The target is cell division protein ZapA from an Acidobacteriota bacterium.

Target sequence: MDNHSHAVNVKIYNHSYSIRANDGNAERAQRLADLVDQRMREIAVGALTSDTLKIAILAALHIADELDKANSRYDELNQQIASKSSELAEMLDQAIKTAK

Starting antibody Fv, with heavy (HC) and light (LC) variable domains each numbered sequentially: VH: QVQLVQSGAEVKKPGSSVKVSCKASGYTFSSYFIHWVRQAPGQGLEWMGWILPLLDVPQYNEKFKGRVTITADKSTSTAYMELSSLRSEDTAVYYCARGFTTFDYWGQGTTVTVSS VL: DIQMTQSPSSLSASVGDRVTITCKASQNIKGNLAWYQQKPGKAPKSLISSASILQSGVPSRFSGSGSGTDFTLTISSLQPEDFATYFCQQYRKYPLTFGQGTKVEIK

Here is the predicted structure of the unmutated complex.
Amino acid sequence: MDNHSHAVNVKIYNHSYSIRANDGNAERAQRLADLVDQRMREIAVGALTSDTLKIAILAALHIADELDKANSRYDELNQQIASKSSELAEMLDQAIKTAK
Amino acid sequence: QVQLVQSGAEVKKPGSSVKVSCKASGYTFSSYFIHWVRQAPGQGLEWMGWILPLLDVPQYNEKFKGRVTITADKSTSTAYMELSSLRSEDTAVYYCARGFTTFDYWGQGTTVTVSS
Amino acid sequence: DIQMTQSPSSLSASVGDRVTITCKASQNIKGNLAWYQQKPGKAPKSLISSASILQSGVPSRFSGSGSGTDFTLTISSLQPEDFATYFCQQYRKYPLTFGQGTKVEIK
Repeated sequence: MDNHSHAVNVKIYNHSYSIRANDGNAERAQRLADLVDQRMREIAVGALTSDTLKIAILAALHIADELDKANSRYDELNQQIASKSSELAEMLDQAIKTAK
Repeated sequence: QVQLVQSGAEVKKPGSSVKVSCKASGYTFSSYFIHWVRQAPGQGLEWMGWILPLLDVPQYNEKFKGRVTITADKSTSTAYMELSSLRSEDTAVYYCARGFTTFDYWGQGTTVTVSS
Repeated sequence: DIQMTQSPSSLSASVGDRVTITCKASQNIKGNLAWYQQKPGKAPKSLISSASILQSGVPSRFSGSGSGTDFTLTISSLQPEDFATYFCQQYRKYPLTFGQGTKVEIK
């Protein structure tokens, strides 16, 4: 139980920010900041701009695309689990019938 | 209907430049990435870079070492790829394609032949 | 750069055959893999994204699997319109890179 918030100092694309973590987990806040920083630096390689706002927007779009694709994969896995569960139920039903 | 229509085939001499156009229709041009991908005869596909027209920011595969320039004209819904200092190994079909990191719509391709 | 290696480079098959094409990434790309079909003189067509998600209009005989570095495209019962070259593409990191292709020919 975390009963106080912490100011977490994160560095994103050469700038420092103080962020308060609602869950109090400074390590999680740092990991999320590192993810954003990494995506911005990856976009900046080969990009012909020094406009940090544009780089941040492009990074955000790529993070959003990754999230959308992860959600689609999650939905696909849920369908596979449901199908496999039905298959197992049928196999168990058959095994029960033949074991009498 | 999403369409990407490219300019016609080009024959170029080594050392010159080529500029290929890609006219988009059927969607909000400024809001989607346009990529350029080339394919040498009998070979695989090679990503050259992209532009997001809304931000007017291109990104390039460093392999092309500043030889490629990708631009977009929002008023005509047209993207362009210019490749300079052409060499014989630049002979390829050049495609424009729409998508973030995968490509859902492709142009018909533009054949660029570099020969003496 | 992440290199994508397909195998085989070509294969011959008959209508109705089960065809399996593999794609190996030089680094972990998680599930960030797409498959394309290309017929001679035509632009590539998207088949699969996220390693296993069929694109709209793609027949169910196509399936994809894999995660990490090893991926497979399977055509369960080859049809005449499936004779083409197939490419994998990673989108985990820039530059985006493709496999060199697998040509599927009539036996």

Every structure and binding outcome here comes from a computational model, and none has been measured experimentally.

What does LC Ser50→Asn do in CDR-L2? It is predicted to be neutral. The serine's backbone hydrogen bond to target Arg73 gives way to one between the asparagine and the backbone of target Lys69, apparently an even trade. The starting design remains the current lead.

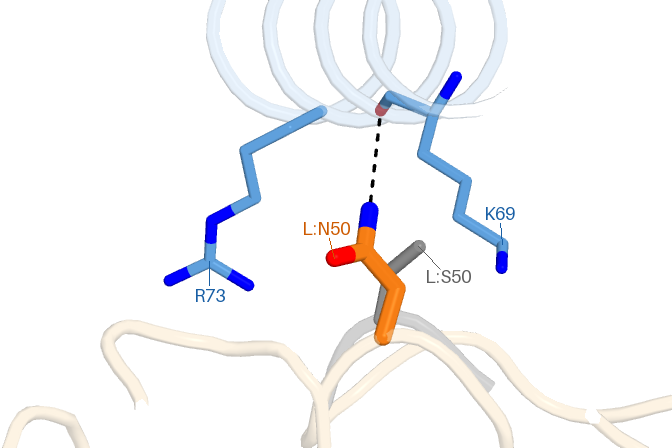
LC Ser50→Asn beside target Lys69 and Arg73, with the old side chain gray, the new one orange and target residues blue. In every panel, a dashed line is a polar contact in that particular model; the text follows the consensus of the predictions, so the two can differ.

How does HC Pro58→Asn + LC Ala51→Met + LC Tyr91→Arg fare? Predicted binding is far weaker, and the model cannot place the antibody reliably. HC Pro58 had packed against target Leu48 and bonded with it backbone to backbone, LC Ala51 had grazed target Arg73, and LC Tyr91 had rested on target Lys69. Losing proline's rigidity or putting arginine beside a lysine could hurt, but the effects cannot be separated.

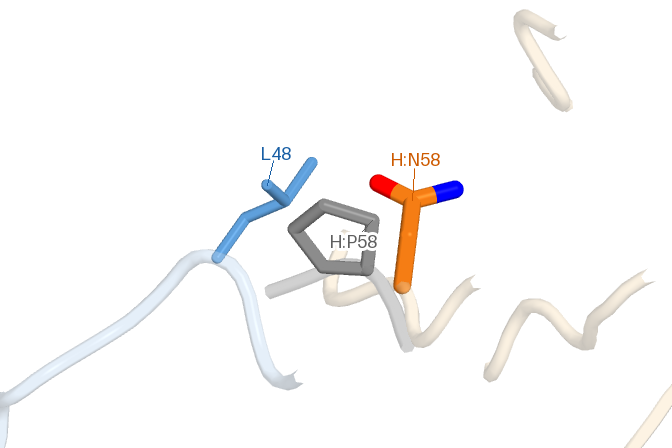
HC Pro58→Asn beside target Leu48.

What about HC Leu55→Tyr + HC Val57→Leu + LC Arg92→Pro? This candidate scores far below the current lead, with no dependable binding geometry. The original HC residues together covered target Thr49, Lys54, Ile57 and Leu58, a patch that larger side chains may crowd. Removing LC Arg92 from near the like-charged target Arg39 evidently brings no rescue.

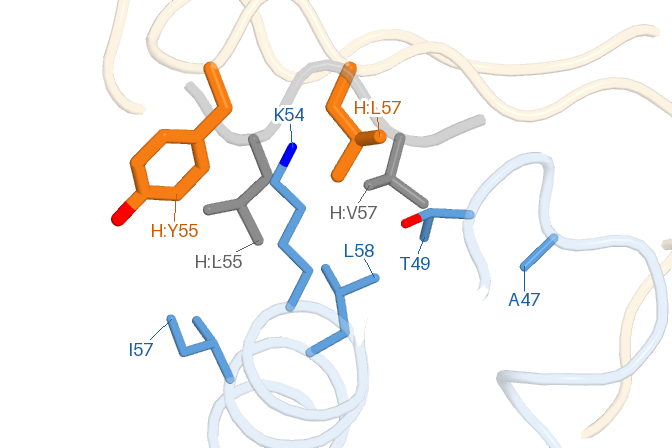
HC Val57→Leu and HC Leu55→Tyr with target Ala47, Thr49, Lys54, Ile57 and Leu58.

Where does HC Gln59→Leu + HC Phe100→Met + LC Ser50→Asn take us? Predicted affinity increases, and this becomes the current lead. In CDR-H2, Leu59 gives up glutamine's hydrogen bonds to the backbone of target Glu42, Ile43 and Val45, and adds nonpolar contact with Ile43 while staying against Gly46 and Ala47. In CDR-H3, flexible Met100 keeps target Leu61 and Asp65 and also reaches His62. LC Asn50 packs and hydrogen-bonds with target Lys69 and Arg73. Its earlier neutrality points toward the HC pair, though no single replacement can be credited.

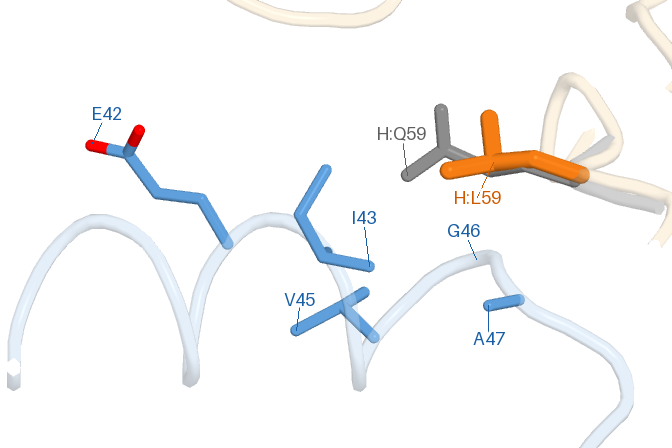
HC Gln59→Leu with target Glu42, Ile43, Val45, Gly46 and Ala47.

What happens with LC Ser52→Phe in CDR-L2? It is computed to be favorable and joins the current lead. Serine hydrogen-bonded to target Arg73 and Glu76, whereas the ring lies against both and extends to Leu77. The side chain of Arg73 now bonds with LC Asn32 and Asn50, although Asn50 loses its backbone-mediated bonds. Covering more of the helix probably outweighs the lost polar contacts.

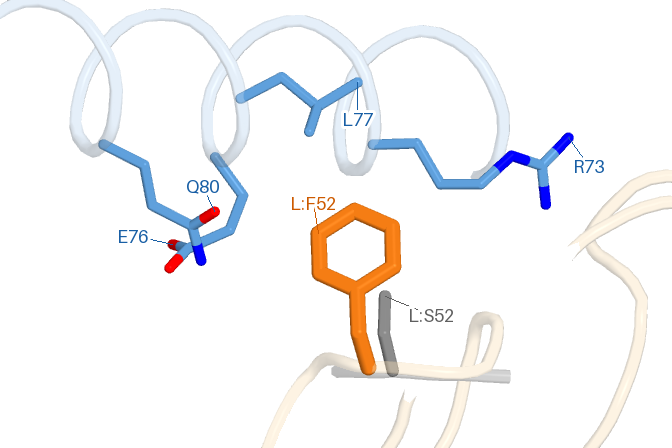
LC Ser52→Phe with target Arg73, Glu76, Leu77 and Gln80.

And HC Leu55→Tyr by itself? It is predicted to be strongly deleterious, leaving no credible docked structure. Leucine sat against target Ile57 and Leu58, with a backbone hydrogen bond to Lys54. A bulky, polar-tipped ring probably fits this hydrophobic spot poorly, which could alone explain the result of the earlier combination containing it.

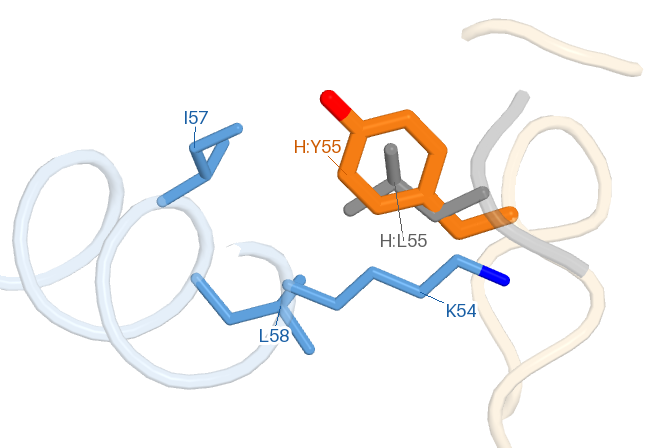
HC Leu55→Tyr with target Lys54, Ile57 and Leu58.

How does the neighboring HC Val57→His compare? Predicted affinity decreases sharply. Histidine keeps valine's contacts with target Lys54 and Leu58 but misses Thr49. HC Pro58 also loses its packing and backbone bond with target Leu48, and HC Leu59 leaves Ala47. The larger, more polar ring seems to unseat CDR-H2 from the target's loop.

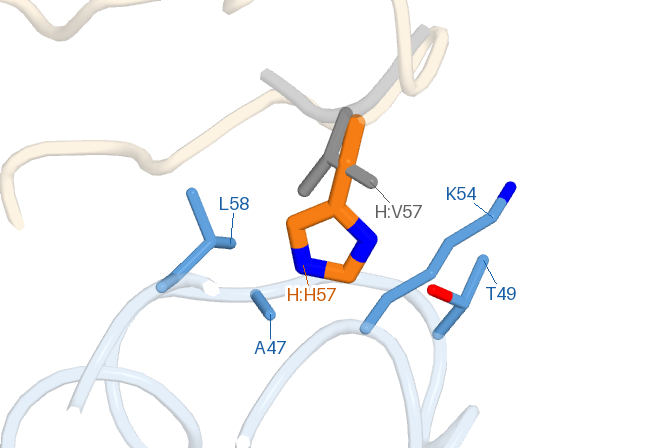
HC Val57→His with target Ala47, Thr49, Lys54 and Leu58.

What is the effect of HC Leu52→Val, also in CDR-H2? It scores below the current lead. Leucine only brushed target Leu58 and Leu61, and valine brushes just Leu58. So small a difference hardly explains the result, though leucine may help support the surrounding loop.

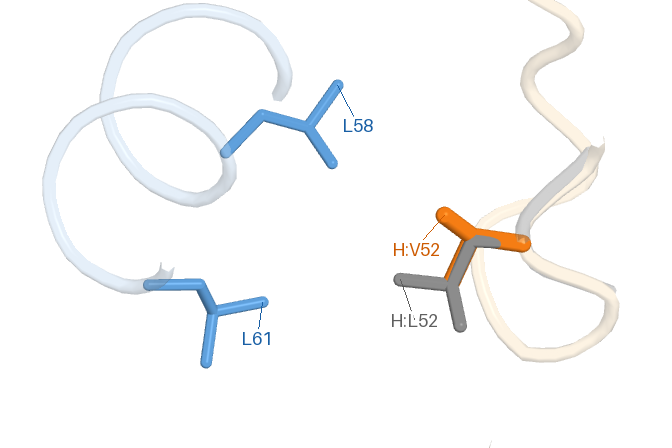
HC Leu52→Val with target Leu58 and Leu61.

What follows from HC Val57→Gly? Predicted binding is much weaker, and no trustworthy complex emerges. Glycine has no side chain to fill valine's place among target Thr49, Lys54 and Leu58, and it probably loosens the loop as well.

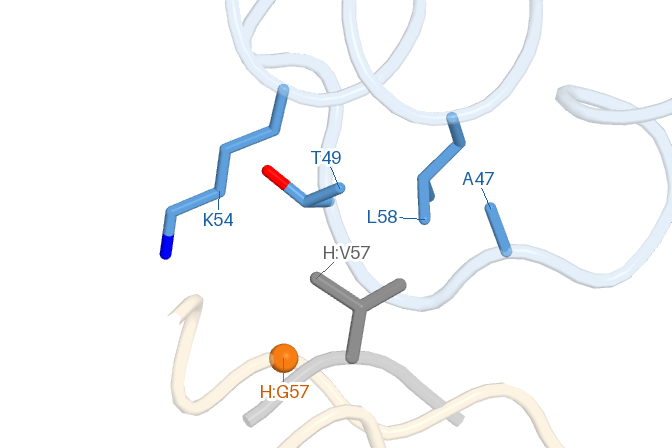
HC Val57→Gly with target Ala47, Thr49, Lys54 and Leu58.

How does the model judge HC Leu59→Ile? It is computed to be highly unfavorable. Isoleucine touches the same target Ile43, Gly46 and Ala47, and HC Trp50 and Leu52 even gain packing, but HC Pro58 again loses its hold on target Leu48. Branching next to the backbone, which neither leucine nor glutamine has, may disturb that pairing.

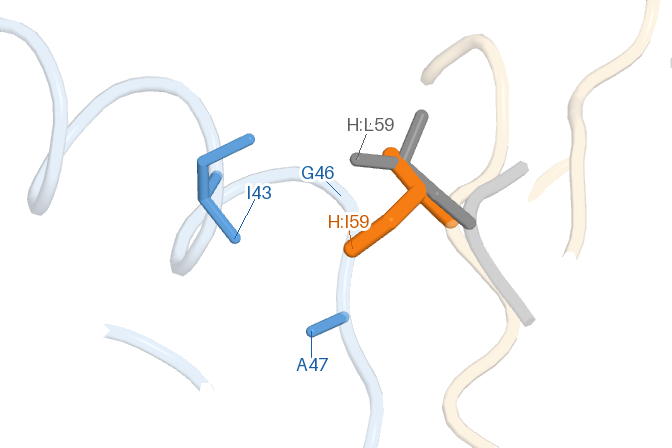
HC Leu59→Ile with target Ile43, Gly46 and Ala47.

What does LC Arg92→Lys do in CDR-L3? Predicted affinity is essentially unchanged, so arginine stays. In the current lead it forms a salt bridge with target Glu66, while lysine lacks that bridge and sits near the positive target Arg39. LC Asn32 loses its bond to target Arg73, and LC Asn50 regains one to the backbone of Lys69. Either these changes balance or the bridge contributes little.

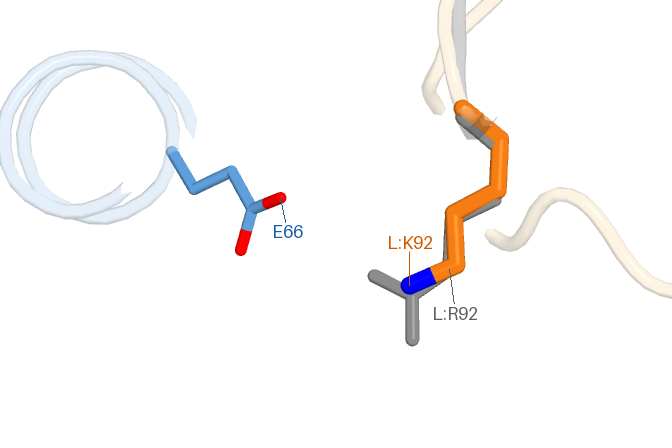
LC Arg92→Lys beside target Glu66.

Where does HC Val57→Ile + LC Asn50→Ser + LC Tyr91→Ala land? It scores below the current lead. Isoleucine keeps valine's partners, but HC Leu55 loses its backbone bond to target Lys54. LC Ser50 still touches target Arg73 without bonding to it, and neither it nor the short LC Ala91 holds target Lys69. Thinner contact along this helix is a plausible cause, though no replacement is isolated.

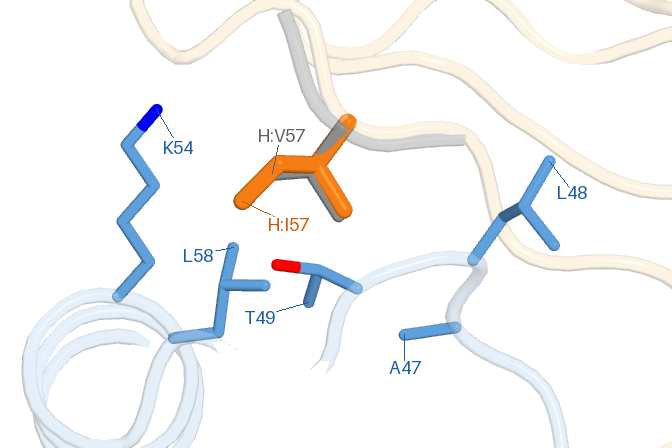
HC Val57→Ile with target Ala47, Leu48, Thr49, Lys54 and Leu58.

What comes of HC Thr102→Pro + LC Ile53→Thr + LC Arg92→Tyr? The combination is predicted to be deleterious. HC position 102 loses a faint contact with target Lys69, LC Thr53 lacks isoleucine's packing on target Ser72 and Glu76, and LC Tyr92 merely skims Glu66 where arginine made a salt bridge. LC Phe52 also slips off target Leu77. New backbone-mediated bonds to Lys69 apparently do not make up for these combined losses.

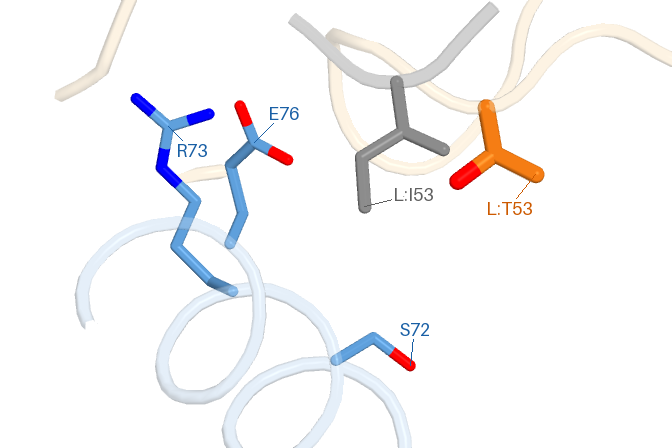
LC Ile53→Thr with target Ser72, Arg73 and Glu76.

How about LC Asn32→Lys + LC Tyr91→Phe + LC Tyr94→Lys? Predicted affinity decreases greatly, and the antibody's placement becomes uncertain. In CDR-L1, Asn32 had hydrogen-bonded to target Glu66 and Arg73. In CDR-L3, Tyr91 lay against target Lys69, and Tyr94 both packed and bonded with target His62. Added positive charge near Lys69 and Arg73 may be repelled, but losing the His62 contact could matter as much.

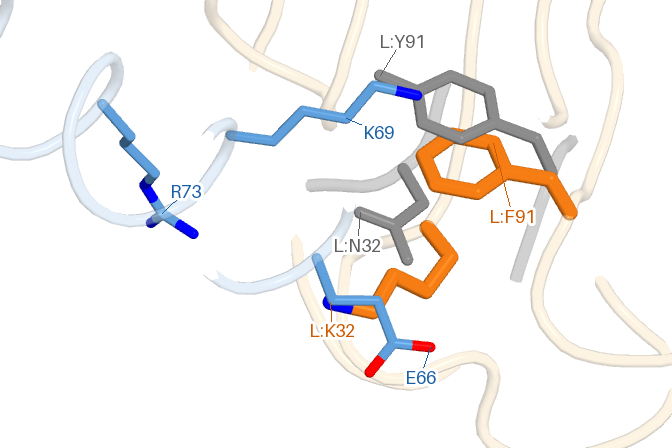
LC Asn32→Lys and LC Tyr91→Phe with target Glu66, Lys69 and Arg73.

What do we get from HC Leu55→Ala + LC Asn32→Lys + LC Phe52→Leu? This candidate scores far below the current lead and yields no reliable complex. Alanine likely leaves a gap over target Ile57 and Leu58, and leucine offers less surface than the ring did to target Arg73, Glu76 and Leu77. LC Lys32 recurs from the previous candidate, making it suspect without proving it responsible.

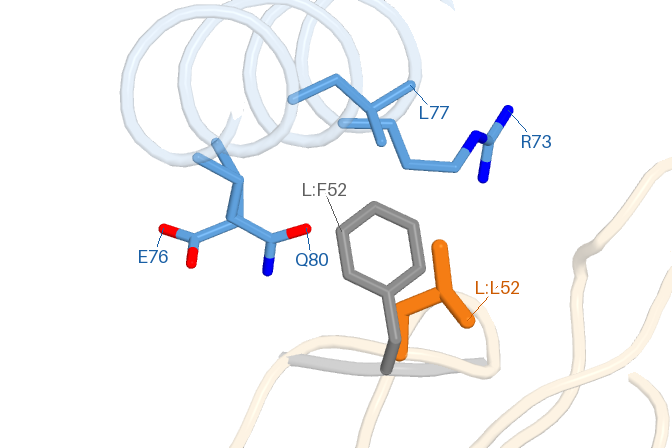
LC Phe52→Leu, laid onto the earlier design's pose, with target Arg73, Glu76, Leu77 and Gln80.

What is the result of LC Tyr91→Asp? It is predicted to be beneficial and enters the current lead. Tyrosine only packed against target Lys69, whereas aspartate forms a salt bridge with it. Nearby, LC Asn50 bonds to that lysine's backbone, and LC Phe52 exchanges target Leu77 for Ser72. The charge pairing seems to outweigh both the closeness of the negative target Asp65 and the loss of hydrogen bonds from HC Thr101 to Asp65 and LC Asn32 to Arg73.

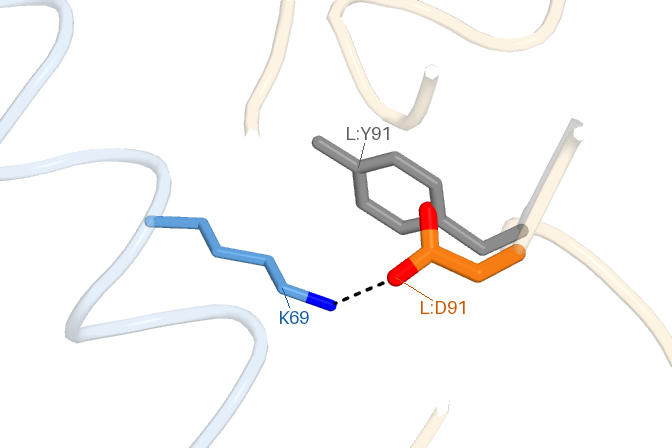
LC Tyr91→Asp beside target Lys69.

And what does HC Val57→Asn do? Predicted binding is weaker. Asparagine keeps target Thr49 and Leu58 but not Lys54, while HC Pro58 loses its backbone bond to target Leu48 and HC Leu59 its contact with Ala47. Alongside histidine and glycine, this suggests that the site prefers a compact hydrophobic side chain.

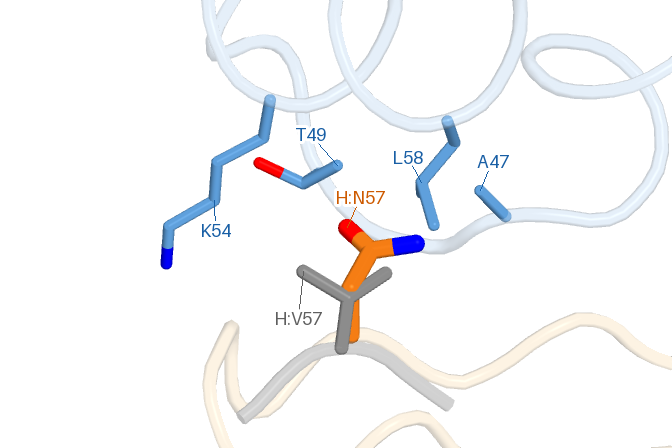
HC Val57→Asn with target Ala47, Thr49, Lys54 and Leu58.

The best design overall carries HC Gln59→Leu + HC Phe100→Met + LC Ser50→Asn + LC Ser52→Phe + LC Tyr91→Asp. Its predicted binding is far stronger than that of the starting design, with moderate confidence in the modelled interface.

Final sequence: VH: QVQLVQSGAEVKKPGSSVKVSCKASGYTFSSYFIHWVRQAPGQGLEWMGWILPLLDVPLYNEKFKGRVTITADKSTSTAYMELSSLRSEDTAVYYCARGMTTFDYWGQGTTVTVSS VL: DIQMTQSPSSLSASVGDRVTITCKASQNIKGNLAWYQQKPGKAPKSLISNAFILQSGVPSRFSGSGSGTDFTLTISSLQPEDFATYFCQQDRKYPLTFGQGTKVEIK

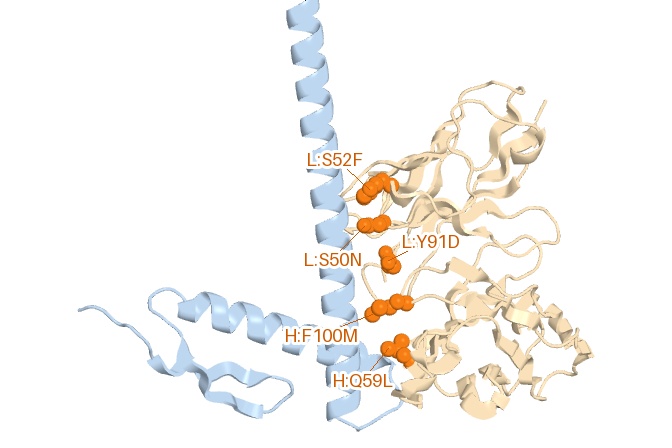
The final complex, with the target pale blue, the binder pale orange and side chains that differ from the start as orange spheres.

So what does this target want from a binder? Around its Ile43 to Leu58 region, the predictions favor closely fitted aliphatic side chains in CDR-H2: leucine at HC 52, 55 and 59, and valine at HC 57. HC Phe33 and Trp50 help cover target Leu58, while HC Pro58 and framework Tyr60 pair backbone to backbone with target Leu48 and Gly46. Farther along the helix, the favored design places HC Met100 against target Leu61, His62 and Asp65, and LC Tyr94 against His62. Target Lys69 is best met by an acid at LC 91, accompanied by polar HC Thr101 and LC Asn50, and target Arg73 and Glu76 by an aromatic ring at LC 52. LC Asn32 and Arg92 engage target Glu66, though lysine scores about as well at LC 92.

The predictions argue against tyrosine at HC 55, glycine or polar residues at HC 57, valine at HC 52, isoleucine at HC 59, and changes that break the backbone pairing with target Leu48. More tentatively, since the evidence comes only from combinations, they also disfavor added positive charge near target Lys69 and Arg73.